User: The target is the transcriptional coactivator p15 (PC4) C-terminal domain-containing protein from Anaerovorax sp. IOR16, possibly just one domain of it.

Target sequence: MSGREREKDRDREITFEVEEHLGIIGTSPTGWKKELNMVAWNGTPAKYDIRDWDEDHSHMSRGVTMNKDEVKSLSEILNGLQLQ

Starting minibinder, 67 residues: SLKEKLKKFKRLLLGNAAEDEEHVKELEAEVAAGEGSDTTEGFIDMLKDNAEKLRDLAAAVQAEINS

The predicted pose of the binder on its target:
């Protein structure tokens, strides 16, 4: 019986649908996962979305949503880096 | 070049931030006209936050271009 925390939370009621889980980028010590997903916010077409989620996707952090052109541009940057 | 890729990324981030801000204006007009739903203000808040994050990221990208 988990409830949403509403007080002092900046989240107002909003609808969303995770249309596709693309991958896990990282895991916090508390078990939340930083994920890349396709998310449709409030009935709009899905966009790429990066944020932390709890284990059952019932709660999320604030995050960032990007369109396809931004993600493509970011991908080109990352492919050019030498990550050690 | 990496600098040219960073400049392109910055421009795309700023363009998307402006699109989010325009979408906020449209949704705020809907609320003012009594046409919003129970979730419209939450969507406005999410779009405002996203635009702010995109602009912060663009500034970080500009700092990298300058380094």

How does this design sit?

Advisor: It uses two helices. On binder helix 1, Leu6 and Phe9 meet target Ile77, with Phe9 also reaching target Leu74, while Phe9, Leu12, Leu13 and Asn16 gather around target Glu70. On helix 2, Phe43 and Met46 cover target Ile14 and Trp41, and Asp49 forms a salt bridge with target Arg62. All structures and binding effects here are computed estimates, untested by experiment.

User: Binder Asn16 hydrogen-bonds to target Glu70, Met46 covers target Ile14 and Trp41, and Lys53 touches target Gly63. Following Asn16Asp/Met46Phe/Lys53Gly, how does binding compare with the start, our first baseline?

Advisor: It is predicted to bind far worse. No reliable pose emerges to show which edit is responsible.

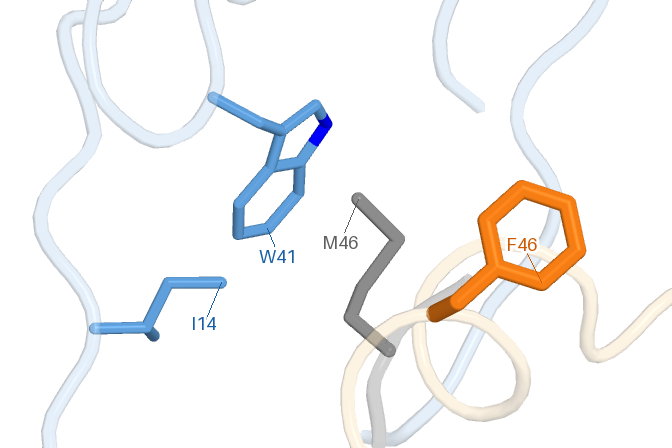
Met46Phe beside target Ile14 and Trp41, with the old side chain gray, the new one orange and target residues blue. In every panel, a dashed line is a polar contact in that particular model; the text goes by what most predictions agree on, which may be fewer bonds.

User: Asp38, in the binder's loop, grazes target Glu13, and Glu41 on helix 2 grazes target Arg12. Would Asp38Lys/Glu41Asp/Met46Phe strengthen the grip?

Advisor: No, the predicted grip weakens greatly. The binder's placement is uncertain, so contacts offer no explanation.

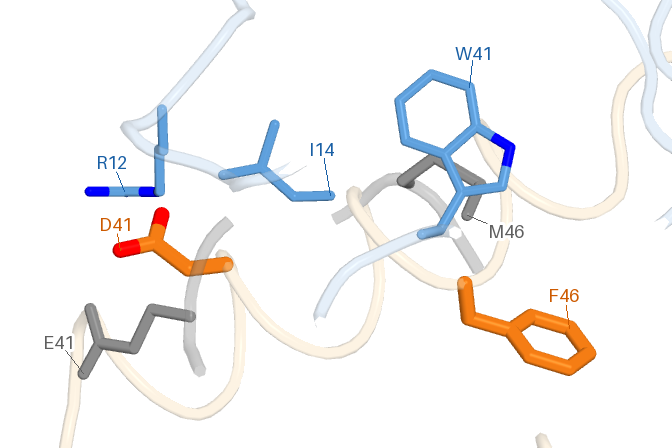
Met46Phe and Glu41Asp with target Arg12, Ile14 and Trp41.

User: Glu22 on helix 1 has no lasting target contact. What is your verdict on Glu22Gln/Glu41Asp/Met46Phe: help, hindrance or neither?

Advisor: A predicted help, and this becomes the baseline. Gln22 stays uninvolved, Asp41 still grazes target Arg12, and Phe46 covers target Ile14 and Trp41. An aromatic ring plausibly suits that hydrophobic patch, though both earlier variants also carry it, so it guarantees nothing.

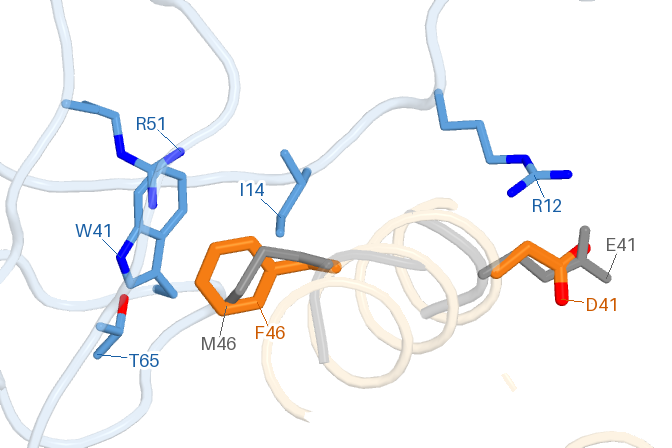
Met46Phe and Glu41Asp with target Arg12, Ile14, Trp41, Arg51 and Thr65.

User: Asn16 still bonds to target Glu70, and Asp38 lies near the like-charged target Glu13. Assume Asn16Asp/Asp38Lys is introduced. Is binding predicted to drop?

Advisor: Yes, it is predicted to drop steeply. Although lysine should complement the target's glutamate, the pair yields no dependable pose.

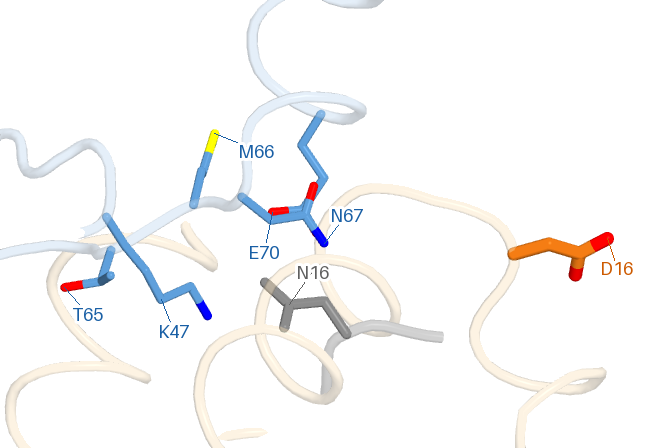
Asn16Asp near target Lys47, Asn67 and Glu70.

User: Glu4 on helix 1 has no regular target partner. Following Glu4Lys/Asn16Asp, which again replaces the amide beside target Glu70, how does binding compare?

Advisor: It is modelled as far worse than the baseline, without a settled placement. Aspartate cannot donate asparagine's hydrogen bond, which may matter in this background, but that edit is not isolated.

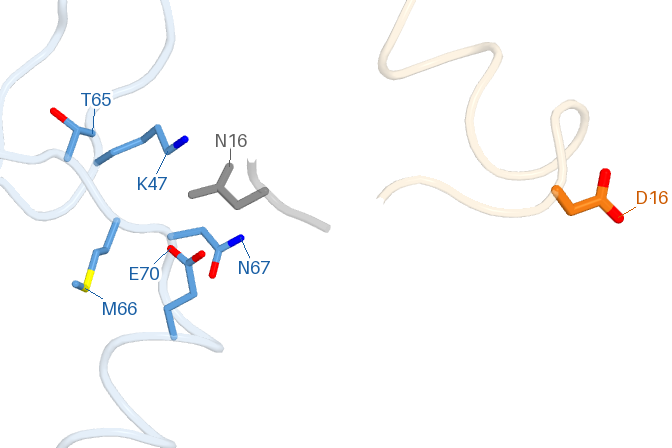
Asn16Asp with target Lys47, Thr65, Met66, Asn67 and Glu70.

User: His23 on helix 1 makes no consistent contact, while Phe46 lies against target Ile14 and Trp41. Would His23Phe/Phe46Met strengthen binding?

Advisor: No, predicted binding is much weaker. Met46 meets the same partners and Phe23 skims target Thr44, but Leu13 loses target Glu70 and binder Asp45 loses its salt bridge to target Arg12. The ring at 46 may seat the binder better, though Phe23 could share the blame.

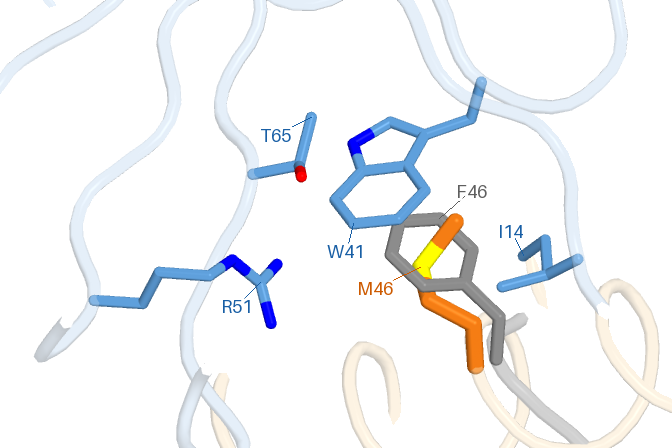
Phe46Met beside target Ile14 and Trp41.

User: Asn16Asp/Asp38Lys/Lys53Gly changes the binder's neighbours of target Glu70, Glu13 and Gly63, respectively. Help, hindrance or neither?

Advisor: A large hindrance, by prediction. With no trustworthy pose, the cause remains open.

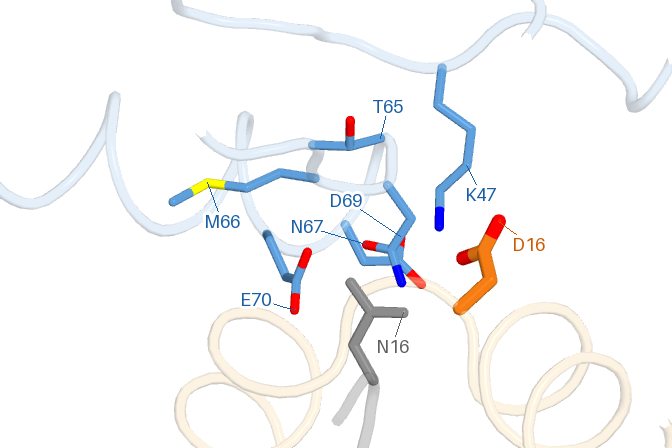
Asn16Asp near target Lys47, Asp69 and Glu70.

User: Phe9 contacts target Glu70, Leu74 and Ile77; Phe43 contacts target Ile14, Trp41, Asn42 and Thr44; and Leu54 on helix 2 meets target Val64. With Phe9Tyr/Phe43Met/Leu54Gln, is binding predicted to drop?

Advisor: Yes, a sharp drop is predicted, and the binder finds no clear seat. Adding polarity at two hydrophobic contacts while removing a ring from another probably spoils the packing.

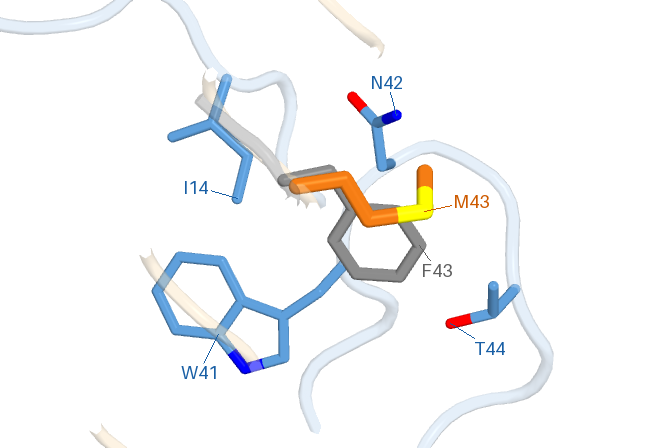
Phe43Met among target Ile14, Trp41, Asn42 and Thr44.

User: Gly15 on helix 1 has no stable target contact, while Asn16 and Asp38 neighbour target Glu70 and Glu13. Following Gly15Ala/Asn16Asp/Asp38Lys, how does binding compare?

Advisor: It is predicted to bind better and becomes the baseline. Asp16 forms a salt bridge with target Lys47 despite lying against the like-charged target Glu70, and Lys38 forms one with target Glu13. Lys53 gains contact with target Val64, while Asp45 loses packing against target Arg12.

Only Gly15Ala separates this from the poor Asn16Asp/Asp38Lys variant, yet Ala15 has no regular target partner. Alanine favors helices more than glycine does, so it may steady helix 1 enough for the charge pairs to form.

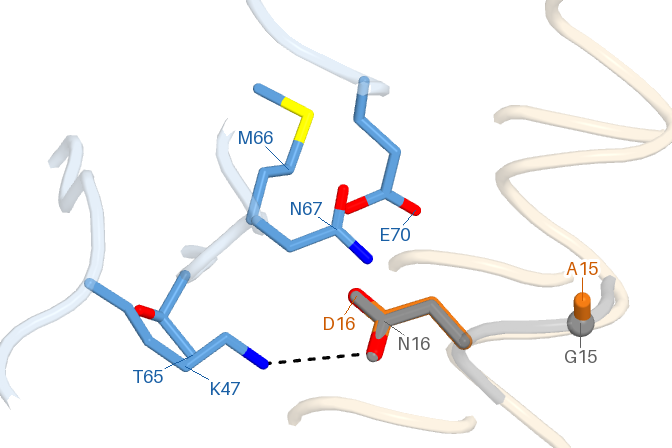
Asn16Asp and Gly15Ala with target Lys47, Asn67 and Glu70.

User: Leu13 touches target Glu70, His23 remains unpartnered, and Phe43 covers the patch around target Trp41. Would Leu13His/His23Thr/Phe43Tyr strengthen the grip?

Advisor: No, the computed grip is far weaker, with no convincing pose. More polar side chains at 13 or 43 may be costly to bury.

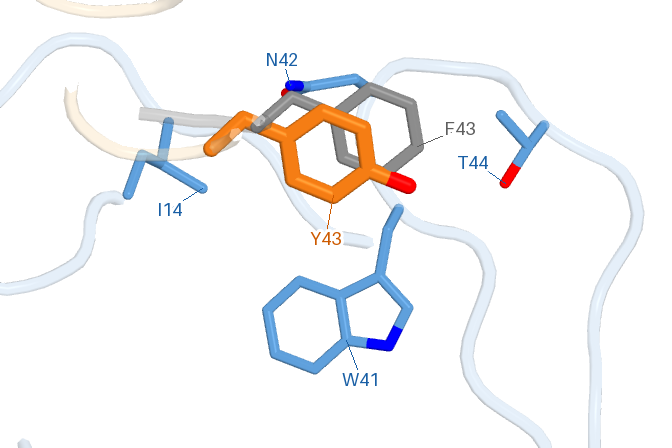
Phe43Tyr among target Ile14, Trp41, Asn42 and Thr44.

User: Asp16 pairs with target Lys47, Asp41 rests on target Arg12, and Leu54 on target Val64. What is the verdict on Asp16Pro/Asp41Glu/Leu54Met?

Advisor: A major predicted hindrance, leaving the placement unresolved. Proline removes the charge and tends to break helices, making it a likely but unproven cause.

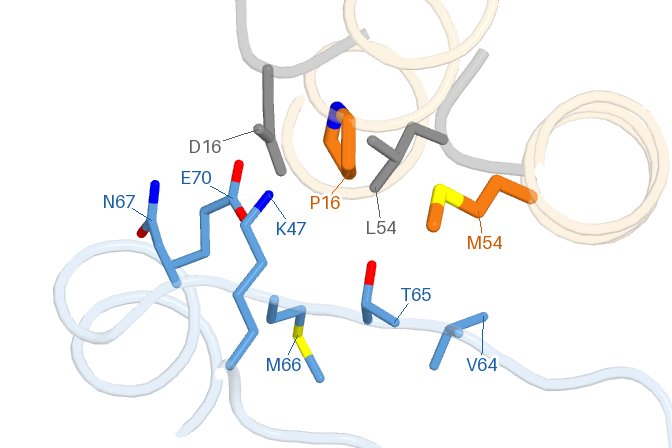
Asp16Pro and Leu54Met with target Lys47, Val64 and Glu70.

User: On helix 1, Lys5 brushes target Ser73, Glu76 and Ile77, and Asp20 brushes target Lys47, Asp16's partner. Assuming Lys5Arg/Asp16Glu/Asp20Ser, is binding predicted to drop?

Advisor: Yes, it is predicted to fall a long way. Arg5 leans on target Glu76, and Glu16 keeps the salt bridge while adding a hydrogen bond to target Asn67. However, Ser20 disengages and Leu13 loses target Glu70. Longer side chains may disturb the helix's fit despite their new contacts.

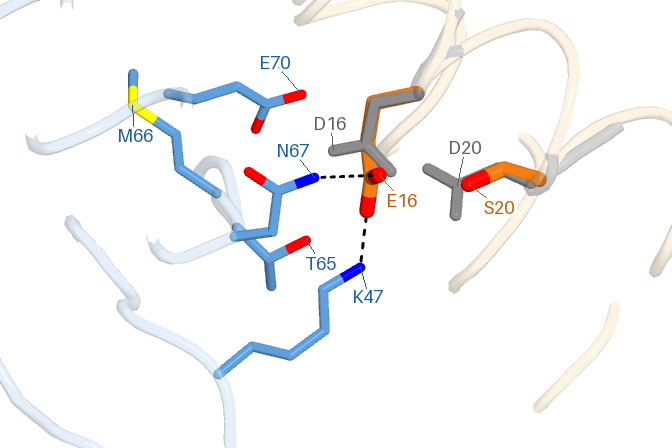
Asp16Glu and Asp20Ser near target Lys47, Asn67 and Glu70.

User: On helix 1, Leu2 meets target Leu81, and Leu12 target Asp69 and Glu70. Phe46 covers target Ile14, Trp41 and Thr65. Following Leu2Ala/Leu12Met/Phe46Thr, how does binding compare?

Advisor: It is expected to be far worse than the baseline, and no firm pose appears. Shrinking positions 2 and 46 plausibly removes hydrophobic surface from both helices.

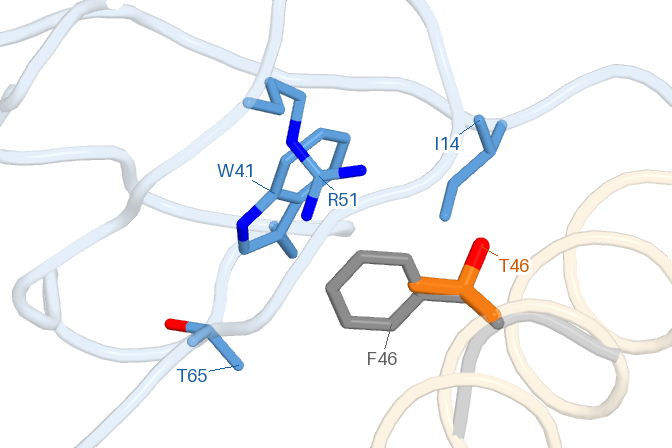
Phe46Thr with target Ile14, Trp41, Arg51 and Thr65.

User: Gly36 in the loop makes no persistent contact, and Lys53 on helix 2 lies against target Val64. Would Gly36Ala/Lys53Gly strengthen the grip?

Advisor: Yes, predicted binding strengthens, and both edits enter the baseline. Neither new residue consistently touches the target, but binder Asn50 gains another hydrogen bond to target Thr65. Removing lysine may let helix 2 settle, or alanine may stiffen the loop; their contributions cannot be separated.

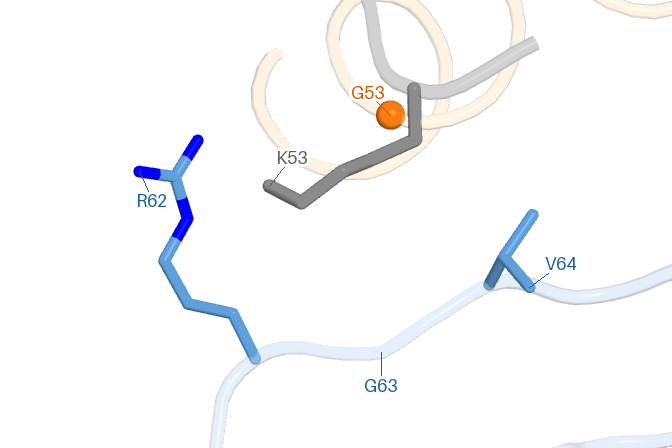
Lys53Gly beside target Arg62, Gly63 and Val64.

User: Asp16 and Asp49 pair with target Lys47 and Arg62, and Leu54 touches target Val64. Is Asp16Gly/Asp49Asn/Leu54Phe a help, a hindrance or neither?

Advisor: A large predicted hindrance. Gly16 disengages, Asn49 touches target Arg62 without a salt bridge, and Phe54 reaches target Val64 and Met66. The binder shifts: Leu6 leaves target Ile77, Phe9 trades target Met66 and Glu70 for target Leu78, and binder Glu19 approaches the like-charged target Glu70. Losing both salt bridges while adding bulk may drive the displacement.

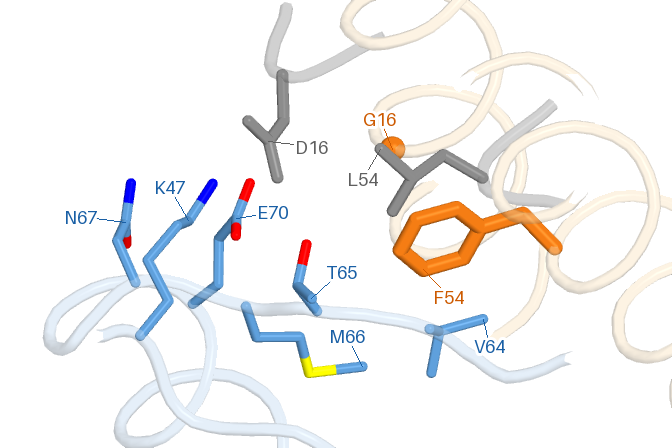
Leu54Phe and Asp16Gly with target Lys47, Val64, Met66 and Glu70.

User: Leu13 rests against target Glu70, and Phe43 against target Ile14, Trp41, Asn42 and Thr44. With Leu13Arg/Phe43Lys, is binding predicted to drop?

Advisor: Yes, the predicted drop is large, with no credible pose. Arginine could in principle pair with glutamate, but placing charges at these hydrophobic positions probably costs more than it returns.

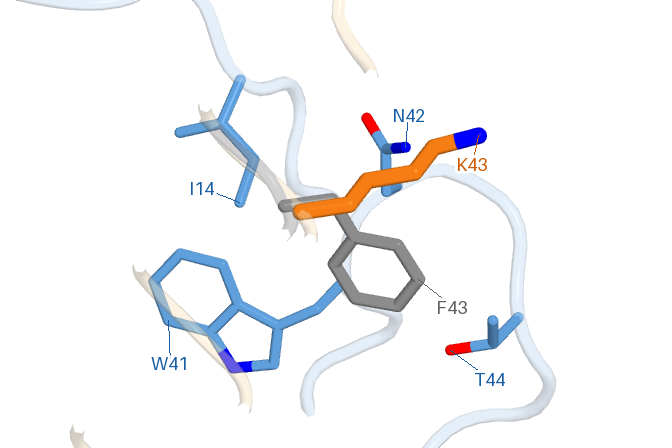
Phe43Lys among target Ile14, Trp41, Asn42 and Thr44.

User: Which design is best overall?

Advisor: The one carrying Gly15Ala/Asn16Asp/Glu22Gln/Gly36Ala/Asp38Lys/Glu41Asp/Met46Phe/Lys53Gly. It is predicted to bind far better than the start, with a confidently modelled interface.

Final sequence: SLKEKLKKFKRLLLADAAEDEQHVKELEAEVAAGEASKTTDGFIDFLKDNAEGLRDLAAAVQAEINS

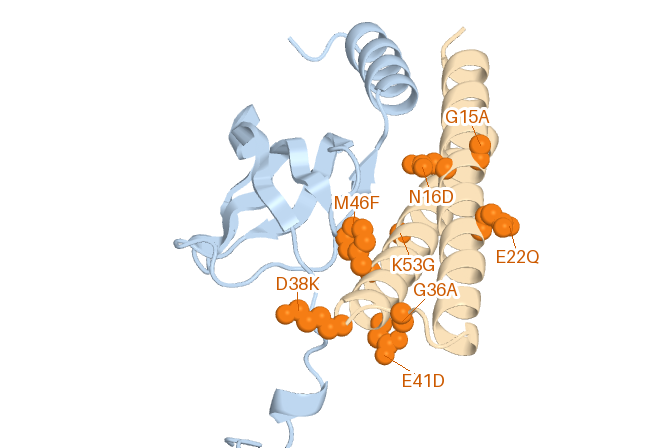
The whole final complex, with the target pale blue, the binder pale orange and side chains that differ from the start as orange spheres.

User: What does this target want from a binder?

Advisor: The predictions favor hydrophobic packing from both helices. Phenylalanines at binder positions 43 and 46 cover target Ile14 and Trp41, and Leu54 meets target Val64. Binder Leu2, Leu6, Phe9, Leu12 and Leu13 line the target's helical stretch from Asp69 to Leu81.

Around these, they favor complementary charges: Lys38 for target Glu13, Asp45 for target Arg12, Asp49 for target Arg62, and Asp16 for target Lys47. Asp16 and Lys38 appear in an improvement only alongside Ala15, which suggests that helix support matters even without target contact. Binder Thr39 and Asn50 supply hydrogen bonds to target Asn42 and Thr65.

They disfavor variants that shrink the hydrophobic anchors or make them polar, and those with proline, glycine or glutamate at binder position 16. Each warning rests on combined edits, so the cost of any single edit remains an inference.